Biochemist: What are we starting from, and where on the target does it sit?

Structural biologist: The target is a DED domain-containing protein from *Didymodactylos carnosus*. The binder is a 67-residue minibinder.

Target: MDNECEFRKILLDTKFKLSDDDKQNLMFIIGSDVAKNLENSELTKVFEALIQRNKLSSNDLNYLIVRLETIKRHDLAENLKRN

Starting binder: SPTRAEDDRELDRVVATLPEHRPIIEEYLEMFRRAFRRAKRKAGGDVEAARRVIAKRASMLAPLQAQ

Predicted starting complex, target first:
């Protein structure tokens, strides 16, 4: 559970560092993969959807890393690579 | 809805000004329709601001789908 707790903290920290525009762009490009109506969701719900679909886990953040790079948040992508 | 049809026609005109992005926009047309309506609403009806959002999102999405 400590690993899962740390994983969830990492996702929350990432969310809080994103601007509103970053969040909207990120949810748009994720929405192409996961579900209708995600563009109207809150980012935490989008992360949960990715976890349920096995696109994110404590052992594999690559899906999110690539998308952070895509929206040009290289700083946040690097932070995730160090975990 | 008649308002939805009008917005869809407006996006079509916008896409005509973004030919480099037409393939990805047409592939994900309903997502871009919703994105356009939202972006225009947030910008108080400013179509050029919404066009910039569409272009940016197309440029981000196309490389991801090419992987």
């Amino acid at each position: 559970m400590d690993n899962e707790c740390e994983f969830r903290k990492i996702l929350l920290d990432t969310k809080f560092k994103l601007s509103d525009d970053d969040k909207q762009n990120l949810m748009f490009i994720i929405g192409s993969d996961v579900a209708k109506n995600l563009e109207n969701s809150e980012l935490t719900k989008v992360f949960e959807a990715l976890i349920q679909r096995n696109k994110l886990s404590s052992n594999d953040l690559n899906y999110l890393i690539v998308r952070l790079e895509t929206i040009k948040r290289h700083d946040l992508a690097e932070n995730l690579k160090r975990n | 809805s008649p308002t939805r049809a009008e917005d869809d026609r407006e996006l079509d005109r916008v896409v005509a000004t973004l030919p480099e992005h037409r393939p990805i926009i047409e592939e994900y047309l309903e997502m871009f329709r919703r994105a356009f309506r939202r972006a225009k609403r947030k910008a108080g009806g400013d179509v050029e601001a919404a066009r910039r959002v569409i272009a940016k999102r197309a440029s981000m999405l196309a490389p991801l789908q090419a992987q």

The site is formed by target helix residues D21, Q24, N25, F28, I29, G31, S32, V66, R67, T70 and I71, with loop residues K36, N37, E39, N40 and K72. It has a greasy center, F28 and I29, surrounded by polar and charged groups. The binder covers it with helices 3 and 4 and the loop before helix 3. Everything here is computed, not measured: a model predicts each complex, and its scoring of the interface tells us how binding is expected to change.

Biochemist: Begin with R38K plus R57A. What do those arginines do in the parent?

Structural biologist: Binder R38, on helix 3, hydrogen-bonds to target N40. Binder R57, on helix 4, hydrogen-bonds to N25 and lies against F28. With both changed, predicted binding is far weaker, and the parent stays. The model no longer finds a placement it trusts, so there are no new contacts to read. A57 is too small and nonpolar to replace the arginine's hydrogen bond, which may be part of the cost.

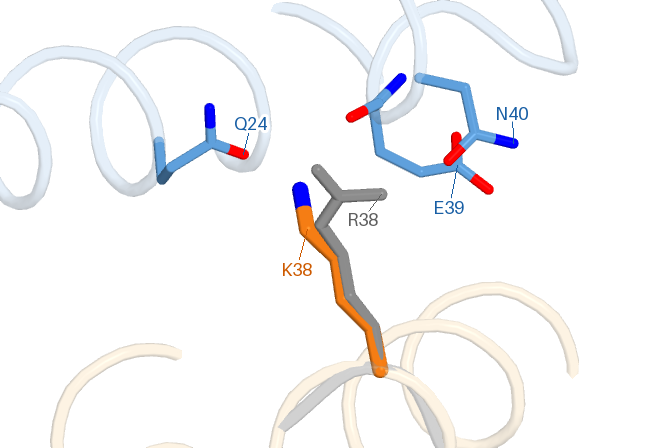
Close-up of R38K laid onto the parent's pose, with the old side chain in gray, the new one in orange and target residues Q24, E39 and N40 in blue. Here and below, any dashes link polar atoms that lie close in one sampled model; the description keeps to bonds found in a majority of the models.

Biochemist: The next candidate carries R34H, A35I and Q65R. What is at stake?

Structural biologist: In the parent, R34 forms a salt bridge with target E39, A35 sits against F28, and Q65 hydrogen-bonds to S32. The triple change is expected to hurt badly, so the parent is kept. Again the binder has no reliable predicted position. I35 is bulkier than alanine and may crowd F28, but three mutations came together and none can be singled out.

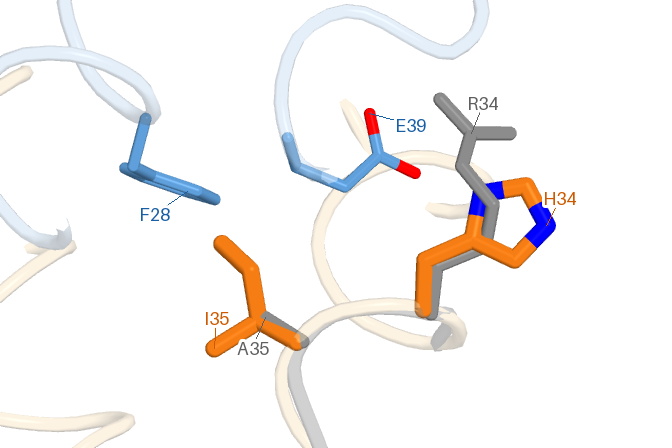
Close-up of R34H and A35I laid onto the parent's pose, with target residues F28 and E39.

Biochemist: Now K42L with Q65M. K42 only grazes target Q24, and Q65 has that hydrogen bond to S32.

Structural biologist: Predicted binding is weaker, and the parent remains. L42 has no lasting contact with the target, while M65 only brushes S32 and R67. Elsewhere, L61 loses S32 and L64 loses T70, though R34 gains contact with K36. Methionine cannot replace glutamine's side-chain hydrogen bond, a likely part of the loss.

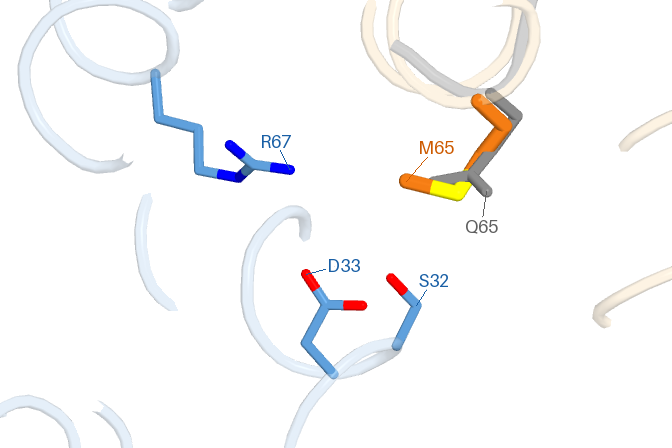
Close-up of Q65M, with target residues S32, D33 and R67.

Biochemist: What about R57I together with L61F?

Structural biologist: R57 is the arginine that reaches N25 and F28; L61 rests on S32. This pair is predicted to bind far more weakly, so it is dropped. The model cannot dock it with any certainty. Isoleucine has neither charge nor hydrogen-bonding ability in its side chain, which probably matters beside N25, although L61F may contribute too.

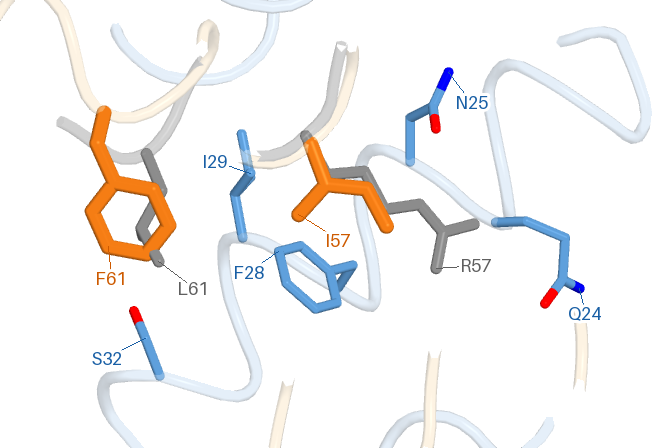
Close-up of R57I and L61F laid onto the parent's pose, with target residues Q24, N25, F28, I29 and S32.

Biochemist: Then Y28F, in the loop before helix 3, along with K56L on helix 4. Y28 lies against target S32, and K56 makes only marginal contact with N25.

Structural biologist: Predicted binding is stronger, and this candidate becomes the parent. Yet F28 still lies against S32, and L56 touches N25 as lightly as the lysine did. The listed contacts don't explain the gain, and nothing separates the two mutations.

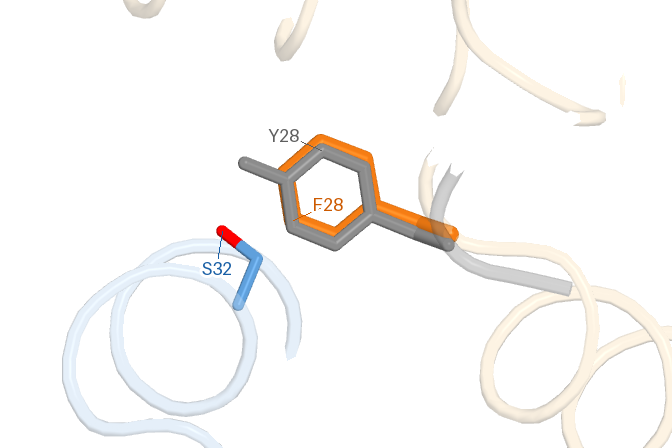
Close-up of Y28F, with target residue S32.

Biochemist: From that parent, consider F28R with M60I. M60, on helix 4, covers target N25, T70 and I71.

Structural biologist: The outlook is much worse, and the parent holds. The side chain of R28 hydrogen-bonds to the backbone of S32, and I60 now meets N25 and I29 but leaves T70 and I71. L61 gains target F28, while M31 loses G31 and R34 loses N37. Putting a charge where an aromatic ring sat may cost more than the new hydrogen bond returns.

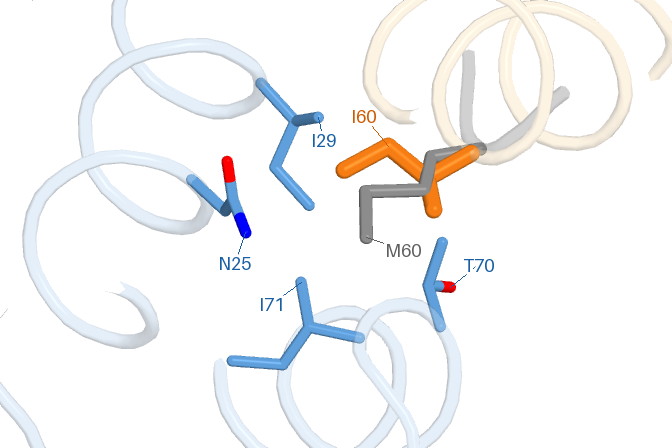
Close-up of M60I, with target residues N25, I29, T70 and I71.

Biochemist: Two helix 3 positions change next: M31T and R34Q. M31 spans target F28, G31 and S32, and R34 now lies along N37.

Structural biologist: That combination is expected to weaken binding severely; it goes no further. T31 keeps only F28, and Q34 makes slight contact with E39. Threonine is shorter and more polar than methionine, so it probably covers this patch poorly.

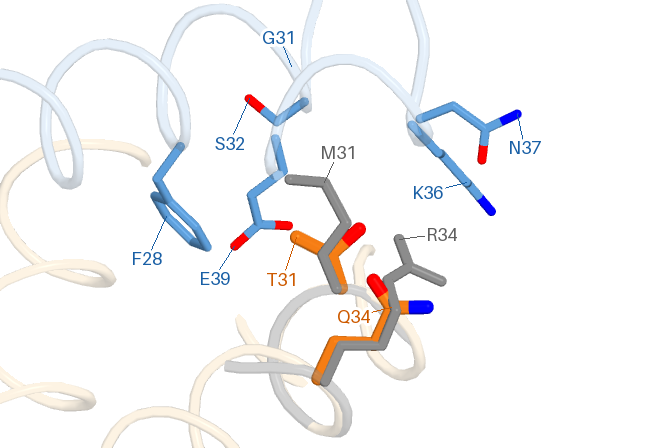
Close-up of M31T and R34Q, with target residues F28, G31, S32, K36, N37 and E39.

Biochemist: How does the triple R34N, R38E and R57Q fare? In the parent these arginines touch N37, E39, and N25 with F28, respectively.

Structural biologist: Very poorly: predicted binding drops sharply, and the parent is unchanged. No dependable arrangement of the two chains emerges. R38E places a negative charge where the parent's arginine met the target's negative E39, so repulsion is a reasonable suspect, though all three mutations are involved.

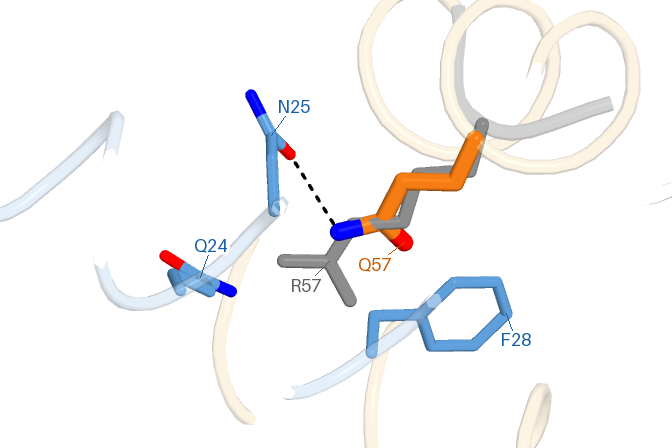
Close-up of R57Q, with target residues Q24, N25 and F28.

Biochemist: Next, H21Y, M31A and R34A. H21, on helix 2, has no steady contact; M31 covers F28, G31 and S32; R34 touches N37.

Structural biologist: This one is predicted to be weaker, and the parent stays in place. Y21 still makes no steady contact, A31 keeps F28 alone, and A34 touches nothing reliably. L61 gains I29. The small A31 side chain likely leaves part of the surface uncovered.

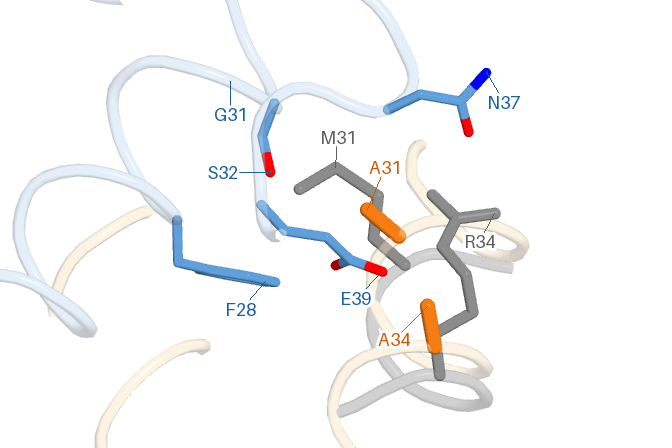
Close-up of M31A and R34A, with target residues F28, G31, S32, N37 and E39.

Biochemist: And A35V with R57Y? A35 sits against F28, and R57 bonds to N25 and also contacts F28.

Structural biologist: The pair is expected to hurt a great deal, so the parent survives. The modelled complex has no trustworthy geometry. Tyrosine brings an aromatic ring and a hydroxyl but lacks arginine's positive charge, which may be what is missed. The added bulk of V35 could also matter.

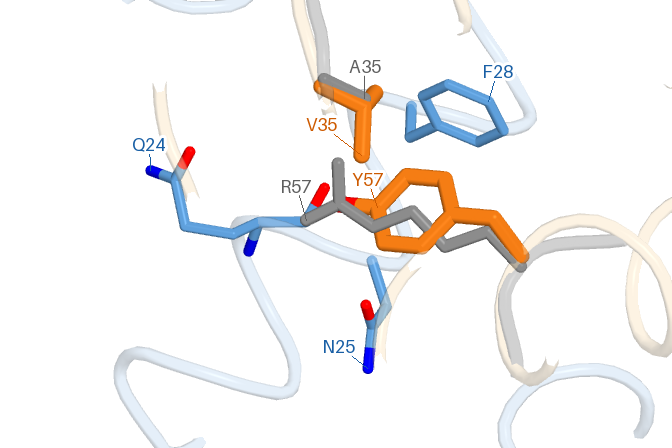
Close-up of R57Y and A35V laid onto the parent's pose, with target residues Q24, N25 and F28.

Biochemist: Try a conservative set: F28Y, M31L and M60L. The parent's F28 rests on S32, M31 on F28, G31 and S32, and M60 on N25, T70 and I71.

Structural biologist: Predicted binding is about the same, so the parent is retained. Y28 keeps S32. L31 holds F28 and S32 and trades G31 for E39, while L60 keeps N25 and T70 but loses I71. L61 picks up target F28. Each replacement stays large and mostly nonpolar, which probably explains the small net effect.

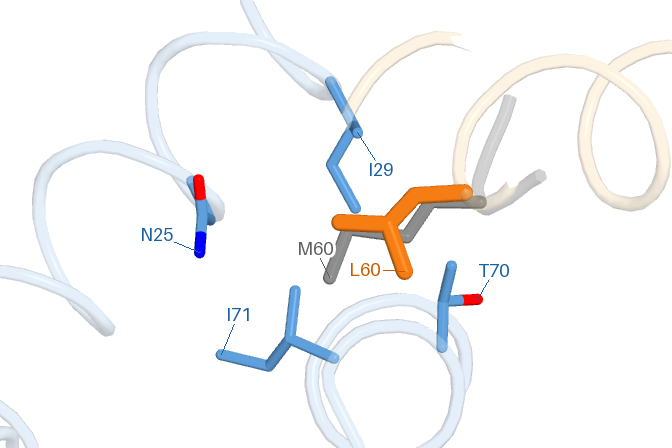
Close-up of M60L, with target residues N25, I29, T70 and I71.

Biochemist: What happens with R34M and R57E? R34 lies on N37, and R57 has its usual N25 and F28 contacts.

Structural biologist: Predicted binding is far weaker, and the parent is not replaced. The binder's placement is again uncertain. R57E turns a positive side chain negative, the likelier problem of the two, but the pair was not separated.

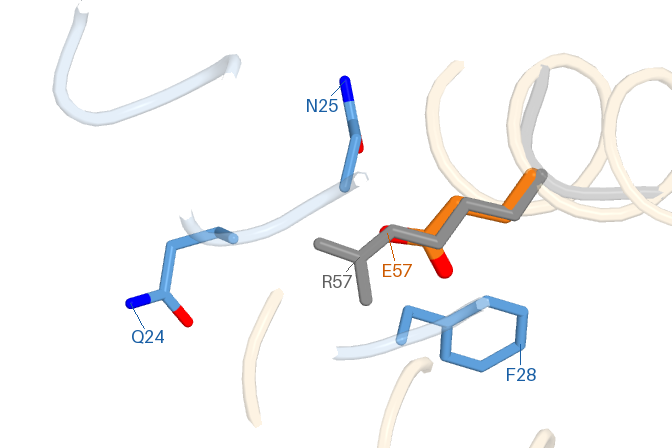
Close-up of R57E laid onto the parent's pose, with target residues Q24, N25 and F28.

Biochemist: Now H21Y, M31L and R34A. That is the earlier trio with leucine instead of alanine at 31, and the parent's contacts are as before.

Structural biologist: Predicted binding is stronger, and this is the new parent. L31 contacts S32 and N37, A34 barely meets N37 and E39, and Y21 stays clear of the target. Since only residue 31 differs from the earlier trio, leucine is predicted to beat alanine there, likely because it is larger and covers more nonpolar surface. The shares of H21Y and R34A remain unknown.

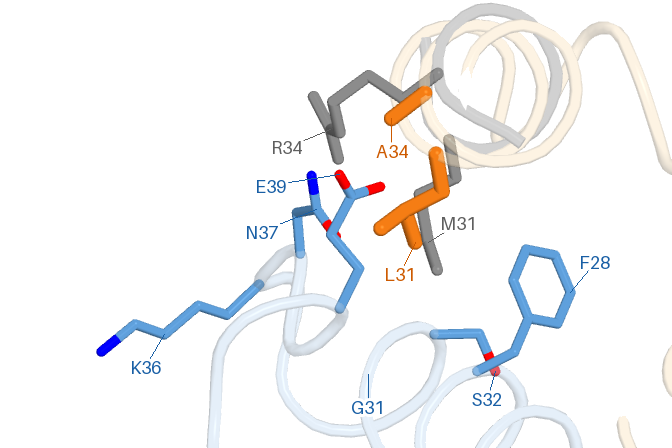
Close-up of M31L and R34A, with target residues F28, G31, S32, K36, N37 and E39.

Biochemist: On that parent, A16E and P63E. A16 is on helix 1 and P63 on helix 4, and neither has a steady target contact.

Structural biologist: Together they are expected to help, and the candidate becomes the parent. E63 forms a salt bridge with target K72, while E16 still touches nothing. M60 also gains I29, and L64 gains T70. The new pairing of opposite charges is the plausible source of the gain, though A16E was not tested apart.

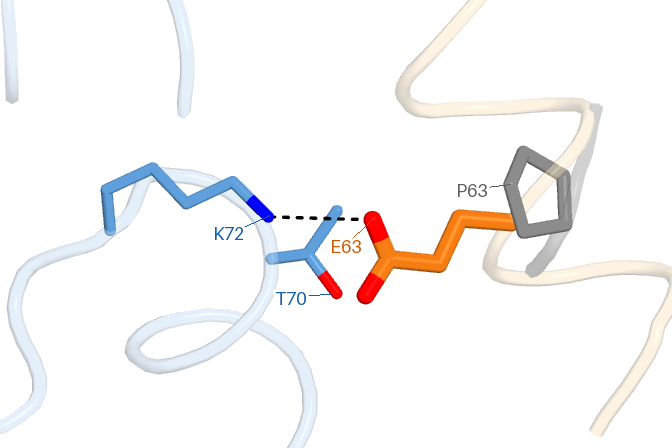
Close-up of P63E, with target residues T70 and K72.

Biochemist: Then F28L, R38K and K42G. What do those positions hold in this parent?

Structural biologist: F28 meets S32; R38 hydrogen-bonds to Q24 and N40 and rests on E39; K42 forms a salt bridge with D21. Changing all three is predicted to weaken binding greatly, and the parent stands. The model gives no firm placement. Glycine has no side chain to pair with D21, so that salt bridge cannot survive, whatever the other two contribute.

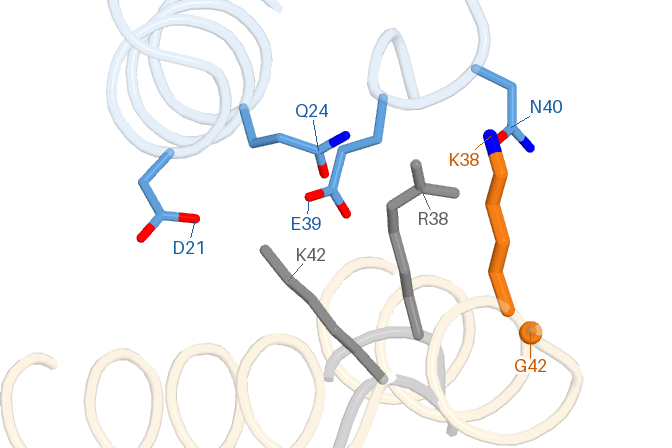
Close-up of R38K and K42G laid onto the parent's pose, with target residues D21, Q24, E39 and N40.

Biochemist: Consider A35T with R57W. In this parent, R57 also forms a salt bridge with E39, besides its N25 and F28 contacts, and A35 sits on F28.

Structural biologist: The forecast is a large loss, so the parent carries on. Once more the interface cannot be modelled reliably. Tryptophan is big and aromatic but uncharged, so it cannot keep the salt bridge to E39. T35 may add to the damage.

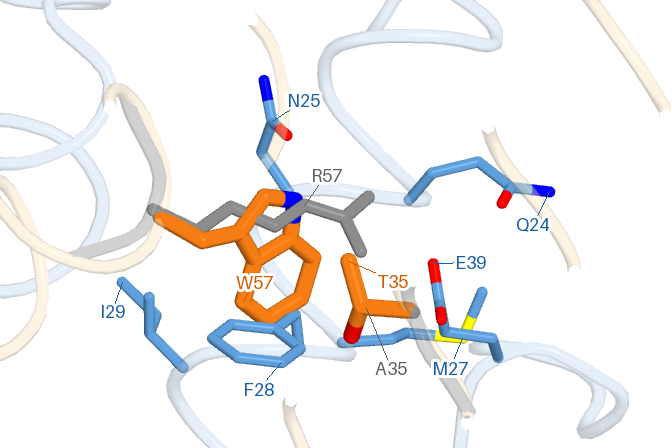
Close-up of R57W and A35T laid onto the parent's pose, with target residues Q24, N25, M27, F28, I29 and E39.

Biochemist: And K42P, E63R and L64V? K42 pairs with D21, E63 with K72, and L64 covers I29, R67 and T70.

Structural biologist: Binding is predicted to be far weaker, and the parent is kept. The model loses its certainty about how the chains meet. Proline disrupts helices, and position 42 lies in helix 3, so K42P is a strong suspect, but the trio cannot be untangled.

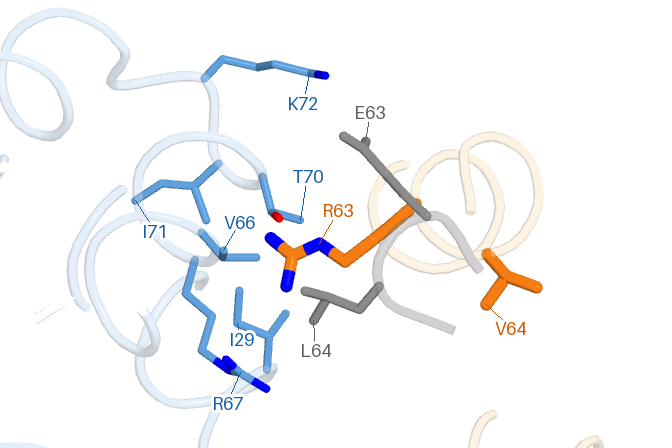
Close-up of L64V and E63R laid onto the parent's pose, with target residues I29, V66, R67, T70, I71 and K72.

Biochemist: So which design finishes best, and what does this target want?

Structural biologist: The best is the candidate that introduced A16E and P63E, on top of Y28F, K56L, H21Y, M31L and R34A. Its predicted binding is far stronger than the starting design's.

Final binder: SPTRAEDDRELDRVVETLPEYRPIIEEFLELFRAAFRRAKRKAGGDVEAARRVIALRASMLAELQAQ

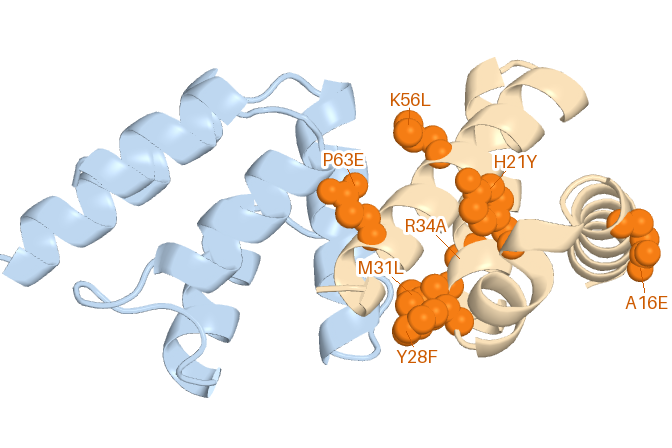
The whole final complex, with the target in pale blue, the binder in pale orange and the side chains that differ from the start as orange spheres.

The predictions favor a greasy center with charged residues around it. At the center, binder L31, F32, A35, M60, L61 and L64 cover target F28, I29 and neighboring residues. Position 31 wants a large nonpolar side chain: leucine does better than alanine, and the candidate with threonine fares badly. Position 60 seems to accept methionine or leucine. At 35, keep alanine; every candidate with something larger there does much worse, though always alongside other mutations. Position 28 suits an aromatic residue, phenylalanine or tyrosine, while the candidates with arginine or leucine lose heavily.

Around that center, keep R57 for N25, F28 and E39. Alanine, isoleucine, glutamine, tyrosine, glutamate and tryptophan all appear in much weaker candidates, never alone. Keep R38 for Q24, N40 and E39; even lysine appears only in poor ones. K42 suits D21, and E63 suits K72. Position 34 is freer, since alanine is tolerated in the best design.

Avoid negative charge near E39, positive charge facing K72, and proline or glycine at 42. These are expectations from a model, and because most mutations came in groups, many still need testing one at a time.